The site on the bacterial flagellar assembly factor FliW poses a problem of mixed chemistry: built mostly from loops, it sets aromatic and aliphatic side chains beside acidic groups and exposed backbone. An antibody Fv has to cover the greasy parts without stranding the polar ones. Nothing here is measured, as structures and binding effects alike are computed.

FliW: MKIATKYHGDIEIHEKDIVRFEQGIPGFLEEKQFVLLPLEDTPFIILQSVNTPALGFVLIEPFSYFPTYEIDLDDNTLEQLQITGEQDVALYVILTVADPFDDTTANLQAPIVINVHKRLGKQVILTNTNYKTKHRLFPEKVAK

Starting Fv: VH: QITLKESGPTLVKPTQTLTLTCTVSGFSLTKYLVHWIRQPPGKALEWLGVILIPRLTIYNAAFMSRLTITKDNSKNQVVLTMNNMDPVDTATYYCARFIKKKRAFYYWGQGTLVTVSS VL: DIQMTQSPSSLSASVGDRVTITCKASQDISTMLAWYQQKPGKAPKLLIYDASTRLTGVPDRFSGSGYGTDFTFTISSLQPEDIATYFCQQHFLMLITFGQGTKLEIK

A model of the two together, with the target as the first chain:
Amino acid sequence: MKIATKYHGDIEIHEKDIVRFEQGIPGFLEEKQFVLLPLEDTPFIILQSVNTPALGFVLIEPFSYFPTYEIDLDDNTLEQLQITGEQDVALYVILTVADPFDDTTANLQAPIVINVHKRLGKQVILTNTNYKTKHRLFPEKVAK
Amino acid sequence: QITLKESGPTLVKPTQTLTLTCTVSGFSLTKYLVHWIRQPPGKALEWLGVILIPRLTIYNAAFMSRLTITKDNSKNQVVLTMNNMDPVDTATYYCARFIKKKRAFYYWGQGTLVTVSS
Amino acid sequence: DIQMTQSPSSLSASVGDRVTITCKASQDISTMLAWYQQKPGKAPKLLIYDASTRLTGVPDRFSGSGYGTDFTFTISSLQPEDIATYFCQQHFLMLITFGQGTKLEIK
């Protein structure tokens, strides 16, 4: 099928590539179908709405950049996503891209969790952690 | 064979705008990124920036007020525009291709020396 | 952005010597660091990527190590053809910073 996208123009996707967010994403509860579109030669992946071309979230895989990042998925999330083991799970975090890019933040409190085999996804709000929704990727420079 | 070649003026006057073109061959700009990097004579390399996609260009913050990078995928060209040139901007300007698996620049253009003087 | 502090700025050594150059990042960059050789009038040449992985065709005397903020580049037995400037480059989420360089000369 053919879709319009925020960053990739018009592309063809296969229905099996669609990731279903049965509860939407917070702030976008009616958006239930997304695809993952990598930006070539970058660590960035776009979570692109199938139905809304202007809606795309910039993602990274957090473990390469935050090696101590860890999450515990509660039983409700495991059931909703039909997760049976770690091999089912892909984990991403949403970036708020800034200008200048040095001010970019990552939402470590609310990762995107995807069952790669069942093609189900959810934005999970972590509790009982010190993770922030606007974690800076680059420290602020100390005043000269 | 993968090649990158910088072209444009070799002499500009202070306050003028510099426009350099990187012409690439052997790969598609729809799949691979080209960065701009400069080196003042006898000094360190300075990364200037990269265009990833329309509306997402990443610049070195020190230069972003004067710097525009654009690309034309059909012409295999990446264009650097730098406003308000000053003698301290005298440098060899390179375009280079970043390789994701290496997280590094493997392919470089030969560079073009741009002299800024009155 | 991420600053890279490279030392020494220049180094003079004899053929056969072990040469060590360091780069320090202003924040944890994991292994996202590369080392380059640049000879006068030439574009830089990649030697090592991911902190320690030698590019195919690069001689065994060149090596890199480090993780986090502290990185080391070593030439185990200096050769006459190794006269060049050496520098590091970090890549953390597409922001690129180069070290200041180390000019290596043979006594």

Numbering is sequential along each chain. Antibody residues carry VH or VL; residues without either belong to FliW. Each trial modifies the template, meaning the best design so far.

## Trial 1: VL 93 and 95

Valine goes in place of both VL Leu93 and VL Leu95 in CDR-L3. The first leucine touches Pro43, Ile60, Tyr65, Leu137 and Phe138; the second touches Phe101, Asp102 and Phe138. Computed binding goes down. The variant cannot be placed reliably, but shorter side chains plausibly underfill this hydrophobic patch.

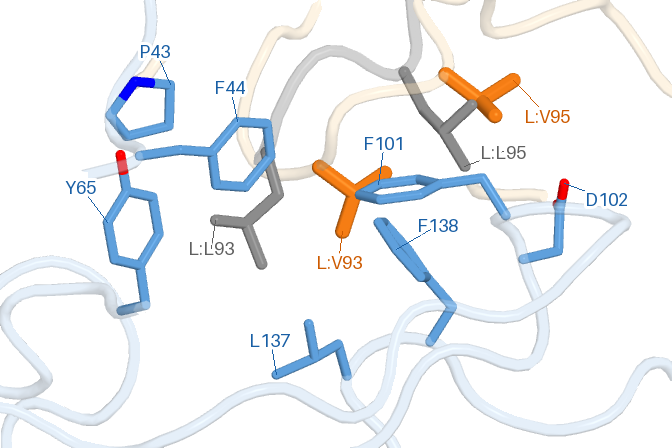
Valines at VL 93 and 95 (orange) overlay the old leucines (gray) in the template's pose, with FliW residues including Tyr65, Phe101 and Phe138 in blue. Dashes in these pictures mark polar contacts in a single prediction; a bond that most other predictions lack is treated as absent in the text.

## Trial 2: VL 92

Leucine stands in place of VL Phe92, which rests against Tyr65 and Phe138. This swap is predicted to diminish binding. The resulting geometry is uncertain, though a ring may suit those aromatic neighbours better than a branched chain.

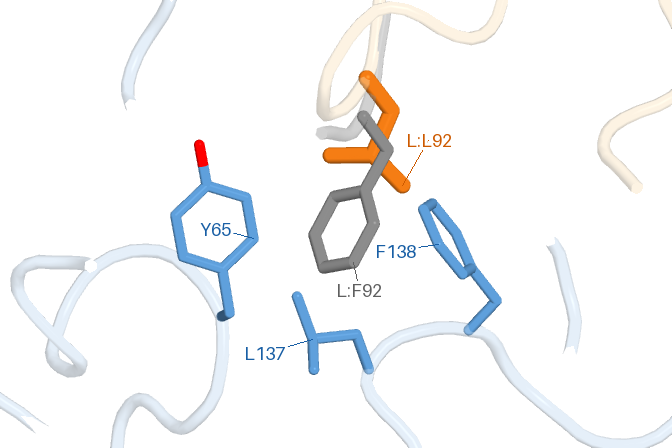
Leucine in place of VL Phe92 appears beside Tyr65, Leu137 and Phe138.

## Trial 3: VH 32 and VL 92

Alanine in place of VH Tyr32, which touches Asp41, accompanies serine in place of VL Phe92, the partner of Tyr65 and Phe138. The result is a predicted loss. No dependable structure emerges, and either missing ring could be responsible.

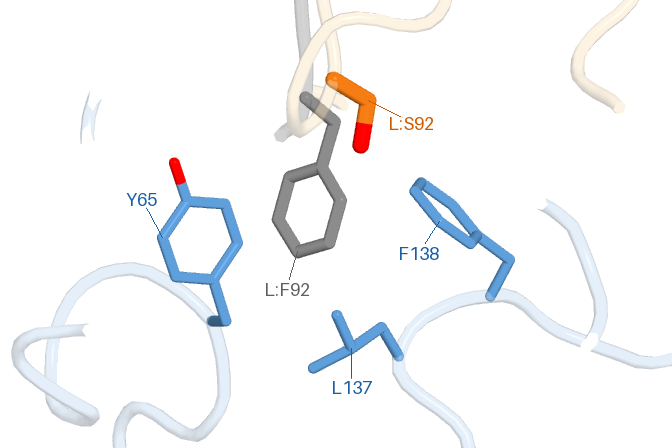
Serine in place of VL Phe92 is shown with Tyr65, Leu137 and Phe138.

## Trial 4: VH 53

Threonine goes in place of VH Ile53, a CDR-H2 residue lying against Tyr7 and Leu39. Computed binding goes up sharply, and this variant becomes the template.

Threonine keeps only the Tyr7 contact. Nearby, VH Arg55 now meets Tyr7 and the VH Leu33 backbone hydrogen-bonds to Asp41. A smaller, more polar side chain may let the surrounding loops settle closer.

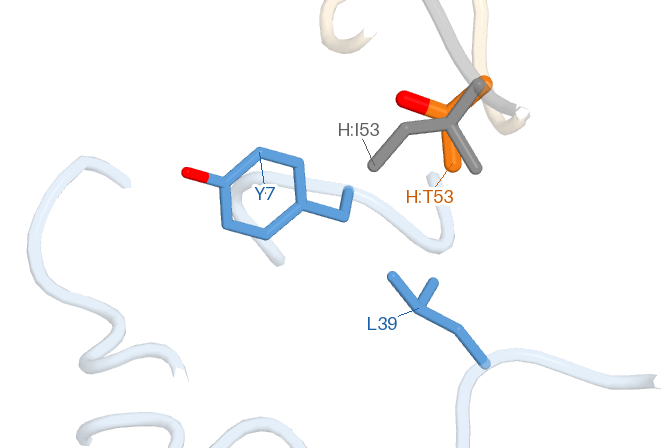
Threonine in place of VH Ile53 is drawn with Tyr7 and Leu39.

## Trial 5: VL 93 and 95

This trial puts asparagine in place of VL Leu93, now among Pro43, Phe44, Tyr65, Phe101 and Leu137, and phenylalanine in place of VL Leu95, against Phe101, Asp102 and Phe138. A large predicted loss follows. Without a trustworthy pose, a buried amide and a crowded ring both remain possible causes.

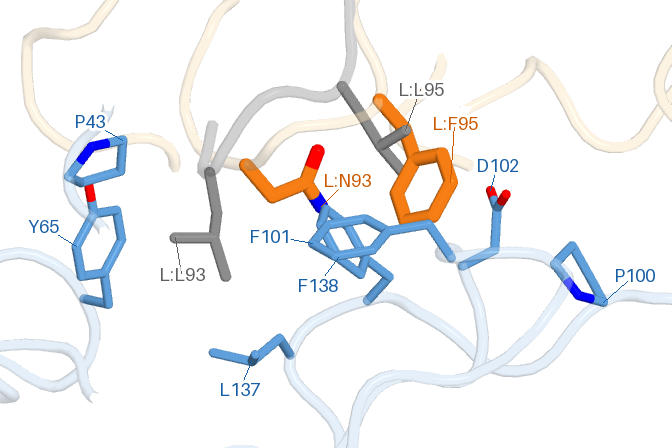
Asparagine at VL 93 and phenylalanine at VL 95 are laid onto the template's pose near Tyr65, Phe101 and Phe138.

## Trial 6: VH 32 and 101

Arginine in place of VH Tyr32, which now only grazes Asp41, comes with aspartate in place of VH Lys101, which has no lasting contact. The pair is predicted to boost binding and is carried forward.

VH Arg32 forms a salt bridge with Glu40, while VH Asp101 stays off the target. VH Arg103 gains a hydrogen bond to the Thr42 backbone, and VH Phe98 takes over from VH Lys100 against Asp41. Charge pairing with this acidic loop is a likely contributor, although neither swap is tested alone.

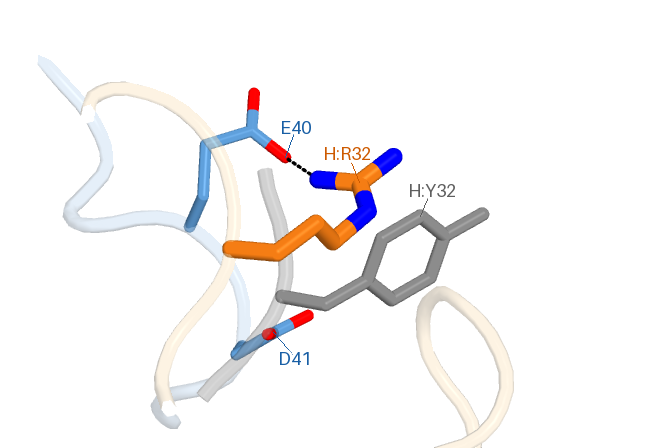
Arginine in place of VH Tyr32 appears with Glu40 and Asp41.

## Trial 7: VH 55 and 58

Glycine goes in place of VH Arg55, which lies along Lys6 and Tyr7, and phenylalanine in place of VH Ile58, which meets Phe44 and Phe101. Computed binding goes down steeply.

Glycine scarcely reaches Tyr7, and phenylalanine keeps isoleucine's partners. The Glu40 salt bridge and Thr42 hydrogen bond disappear, suggesting that lost packing, added bulk or both shift VH.

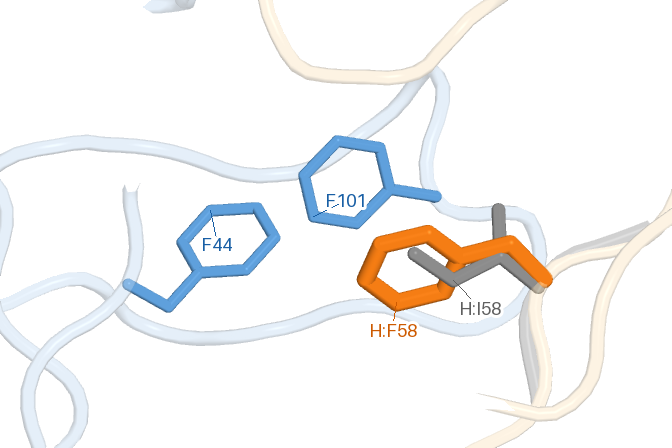
Phenylalanine in place of VH Ile58 is shown with Phe44 and Phe101.

## Trial 8: VH 28 and VL 55

The swaps are aspartate in place of VH Ser28 in CDR-H1 and alanine in place of VL Leu55 in CDR-L2. Neither original residue steadily touches FliW. Together the swaps are predicted to diminish binding. The replacements make no steady contact either; VH Arg103 leaves Thr42, but the contacts do not explain why.

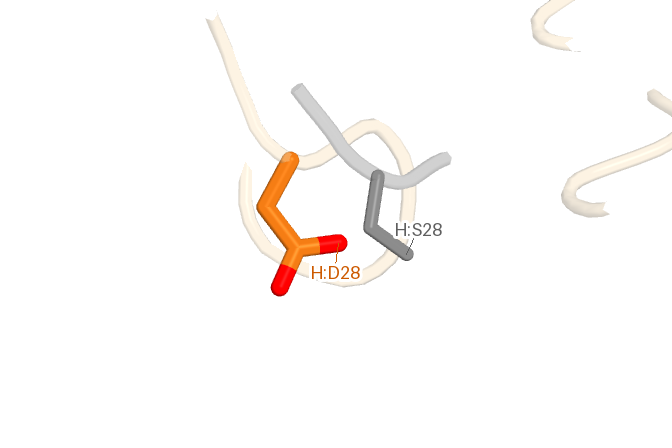
Aspartate in place of VH Ser28 has no FliW residue near enough to draw.

## Trial 9: VH 52 and VL 92

Alanine in place of VH Leu52, which covers Thr42 and Phe44, joins glutamate in place of VL Phe92, beside Tyr65 and Phe138. The predicted loss is large.

Alanine loses both partners, and glutamate retains only Phe138. Reduced packing and a charge in aromatic surroundings could each contribute.

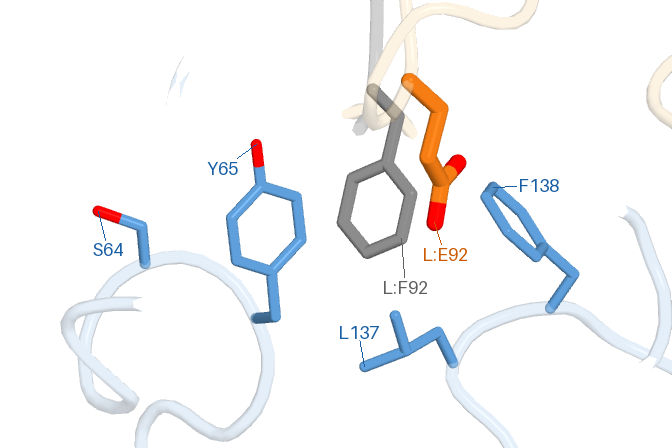
Glutamate in place of VL Phe92 is drawn with Ser64, Tyr65, Leu137 and Phe138.

## Trial 10: VH 103

Glutamate stands in place of VH Arg103, the CDR-H3 residue that lies against Thr42 and Pro43 and hydrogen-bonds to the Thr42 backbone. Computed binding goes down.

Glutamate holds none of these contacts. It is shorter, cannot donate a side-chain hydrogen bond and is probably repelled by the acidic loop.

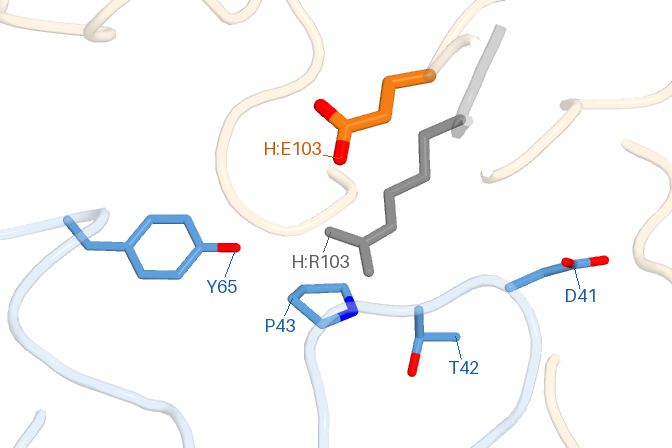
Glutamate in place of VH Arg103 appears with Asp41, Thr42, Pro43 and Tyr65.

## Trial 11: VH 58 and VL 92

Phenylalanine in place of VH Ile58, against Phe44 and Phe101, is combined with leucine in place of VL Phe92, against Tyr65 and Phe138. This is predicted to diminish binding greatly.

Both positions keep their partners, yet the Glu40 salt bridge and Thr42 hydrogen bond vanish, as in trial 7. The recurrence hints that a ring at VH 58 displaces neighbouring loops, though leucine at VL 92 already brings a predicted loss alone.

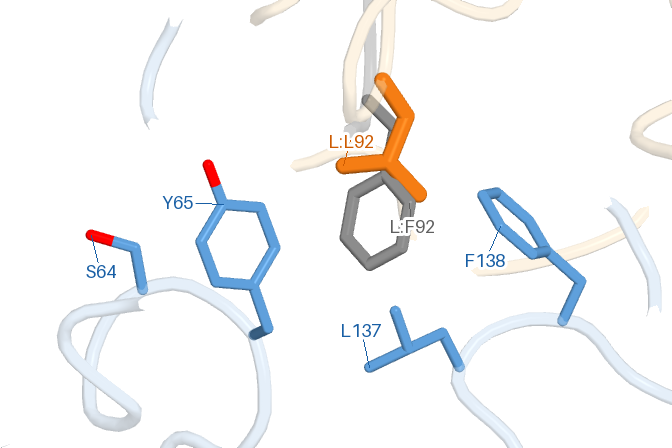
Leucine in place of VL Phe92 is shown among Ser64, Tyr65, Leu137 and Phe138.

## Trial 12: VH 32 and VL 92

Serine goes in place of both VH Arg32, the partner of Glu40, and VL Phe92, the partner of Tyr65 and Phe138. Computed binding goes far down.

The serines merely brush Asp41 and Phe138, respectively, and VH Leu33 loses its hydrogen bond to Asp41. Serine seems too small to supply the missing contacts.

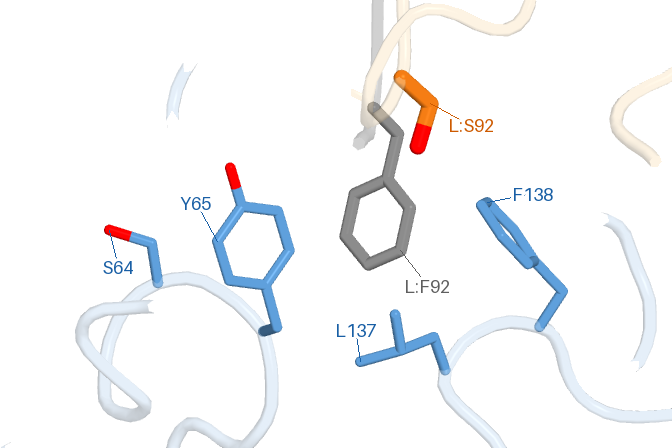
Serine in place of VL Phe92 appears with Ser64, Tyr65, Leu137 and Phe138.

## Trial 13: VH 52 and 103

Isoleucine in place of VH Leu52, which touches Thr42 and Phe44, accompanies tyrosine in place of VH Arg103, which touches Thr42 and Pro43. The outcome is a predicted gain, and both swaps enter the template.

Isoleucine adds Leu39 to the existing contacts. Tyrosine preserves arginine's packing and its hydrogen bond to the Thr42 backbone, so reach and a donor group may matter more here than positive charge. VH Arg55 also gains a hydrogen bond to the Lys6 backbone, although VH Asp101 now approaches the like-charged Asp41. The two swaps' shares cannot be separated.

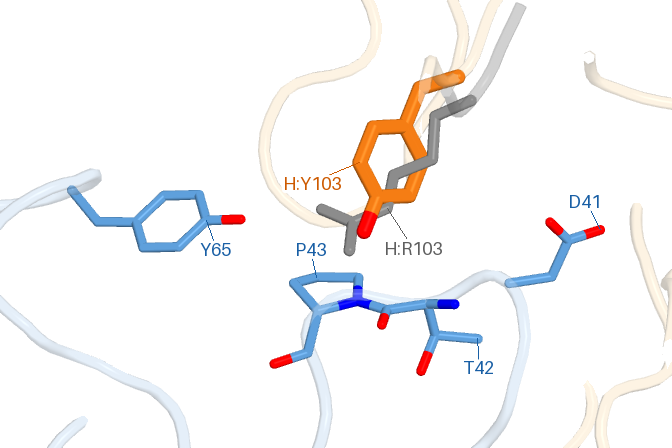
Tyrosine in place of VH Arg103 is drawn with Asp41, Thr42, Pro43 and Tyr65.

## Trial 14: VL 27 and 94

Isoleucine goes in place of VL Gln27, which hydrogen-bonds to the Leu137 backbone, and serine in place of VL Met94, which spans Thr42, Pro43 and Phe44. A large predicted loss results.

Isoleucine trades the hydrogen bond for contact with Pro139, while serine only skims methionine's partners. Either change could account for the drop.

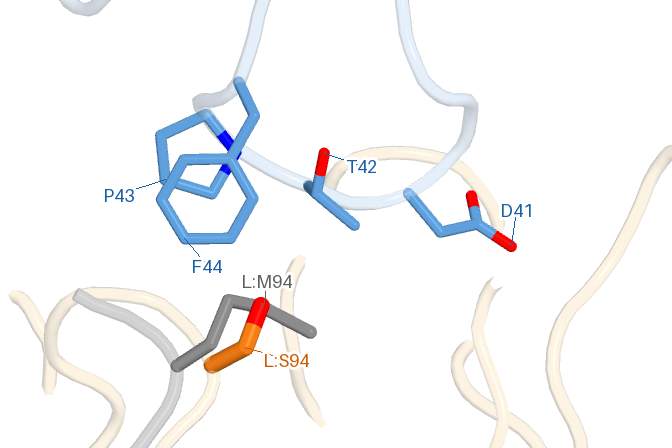
Serine in place of VL Met94 is shown with Asp41, Thr42, Pro43 and Phe44.

## What the predictions favor

The best design comes from trial 13, with predicted binding far above the start. It carries VH Arg32, VH Ile52, VH Thr53, VH Asp101 and VH Tyr103, with VL unchanged.

Final Fv: VH: QITLKESGPTLVKPTQTLTLTCTVSGFSLTKRLVHWIRQPPGKALEWLGVIITPRLTIYNAAFMSRLTITKDNSKNQVVLTMNNMDPVDTATYYCARFIKDKYAFYYWGQGTLVTVSS VL: DIQMTQSPSSLSASVGDRVTITCKASQDISTMLAWYQQKPGKAPKLLIYDASTRLTGVPDRFSGSGYGTDFTFTISSLQPEDIATYFCQQHFLMLITFGQGTKLEIK

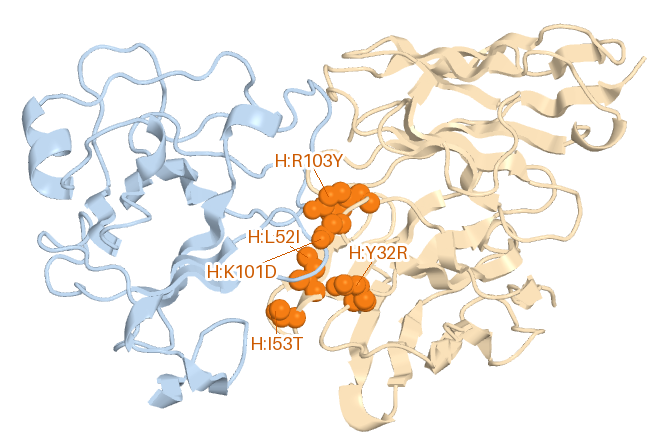
The final complex shows FliW in pale blue, the Fv in pale orange and side chains differing from the start as orange spheres.

The predictions favor a hydrophobic CDR-L3 against Phe44, Tyr65, Phe101 and Phe138: an aromatic ring at VL 92, leucines at VL 93 and 95, and methionine at VL 94. Around it, they favor small, polar threonine at VH 53, branched aliphatic residues at VH 52 and 58, arginines at VH 32 for Glu40 and VH 55 for Lys6 and Tyr7, and a long hydrogen-bond donor at VH 103 for Thr42.

Only VL 92, VH 53 and VH 103 are tested singly, so the other preferences are less certain. On this evidence, avoid shrinking the CDR-L3 side chains or making them polar, adding bulk at VH 58, and placing an acid at VH 103.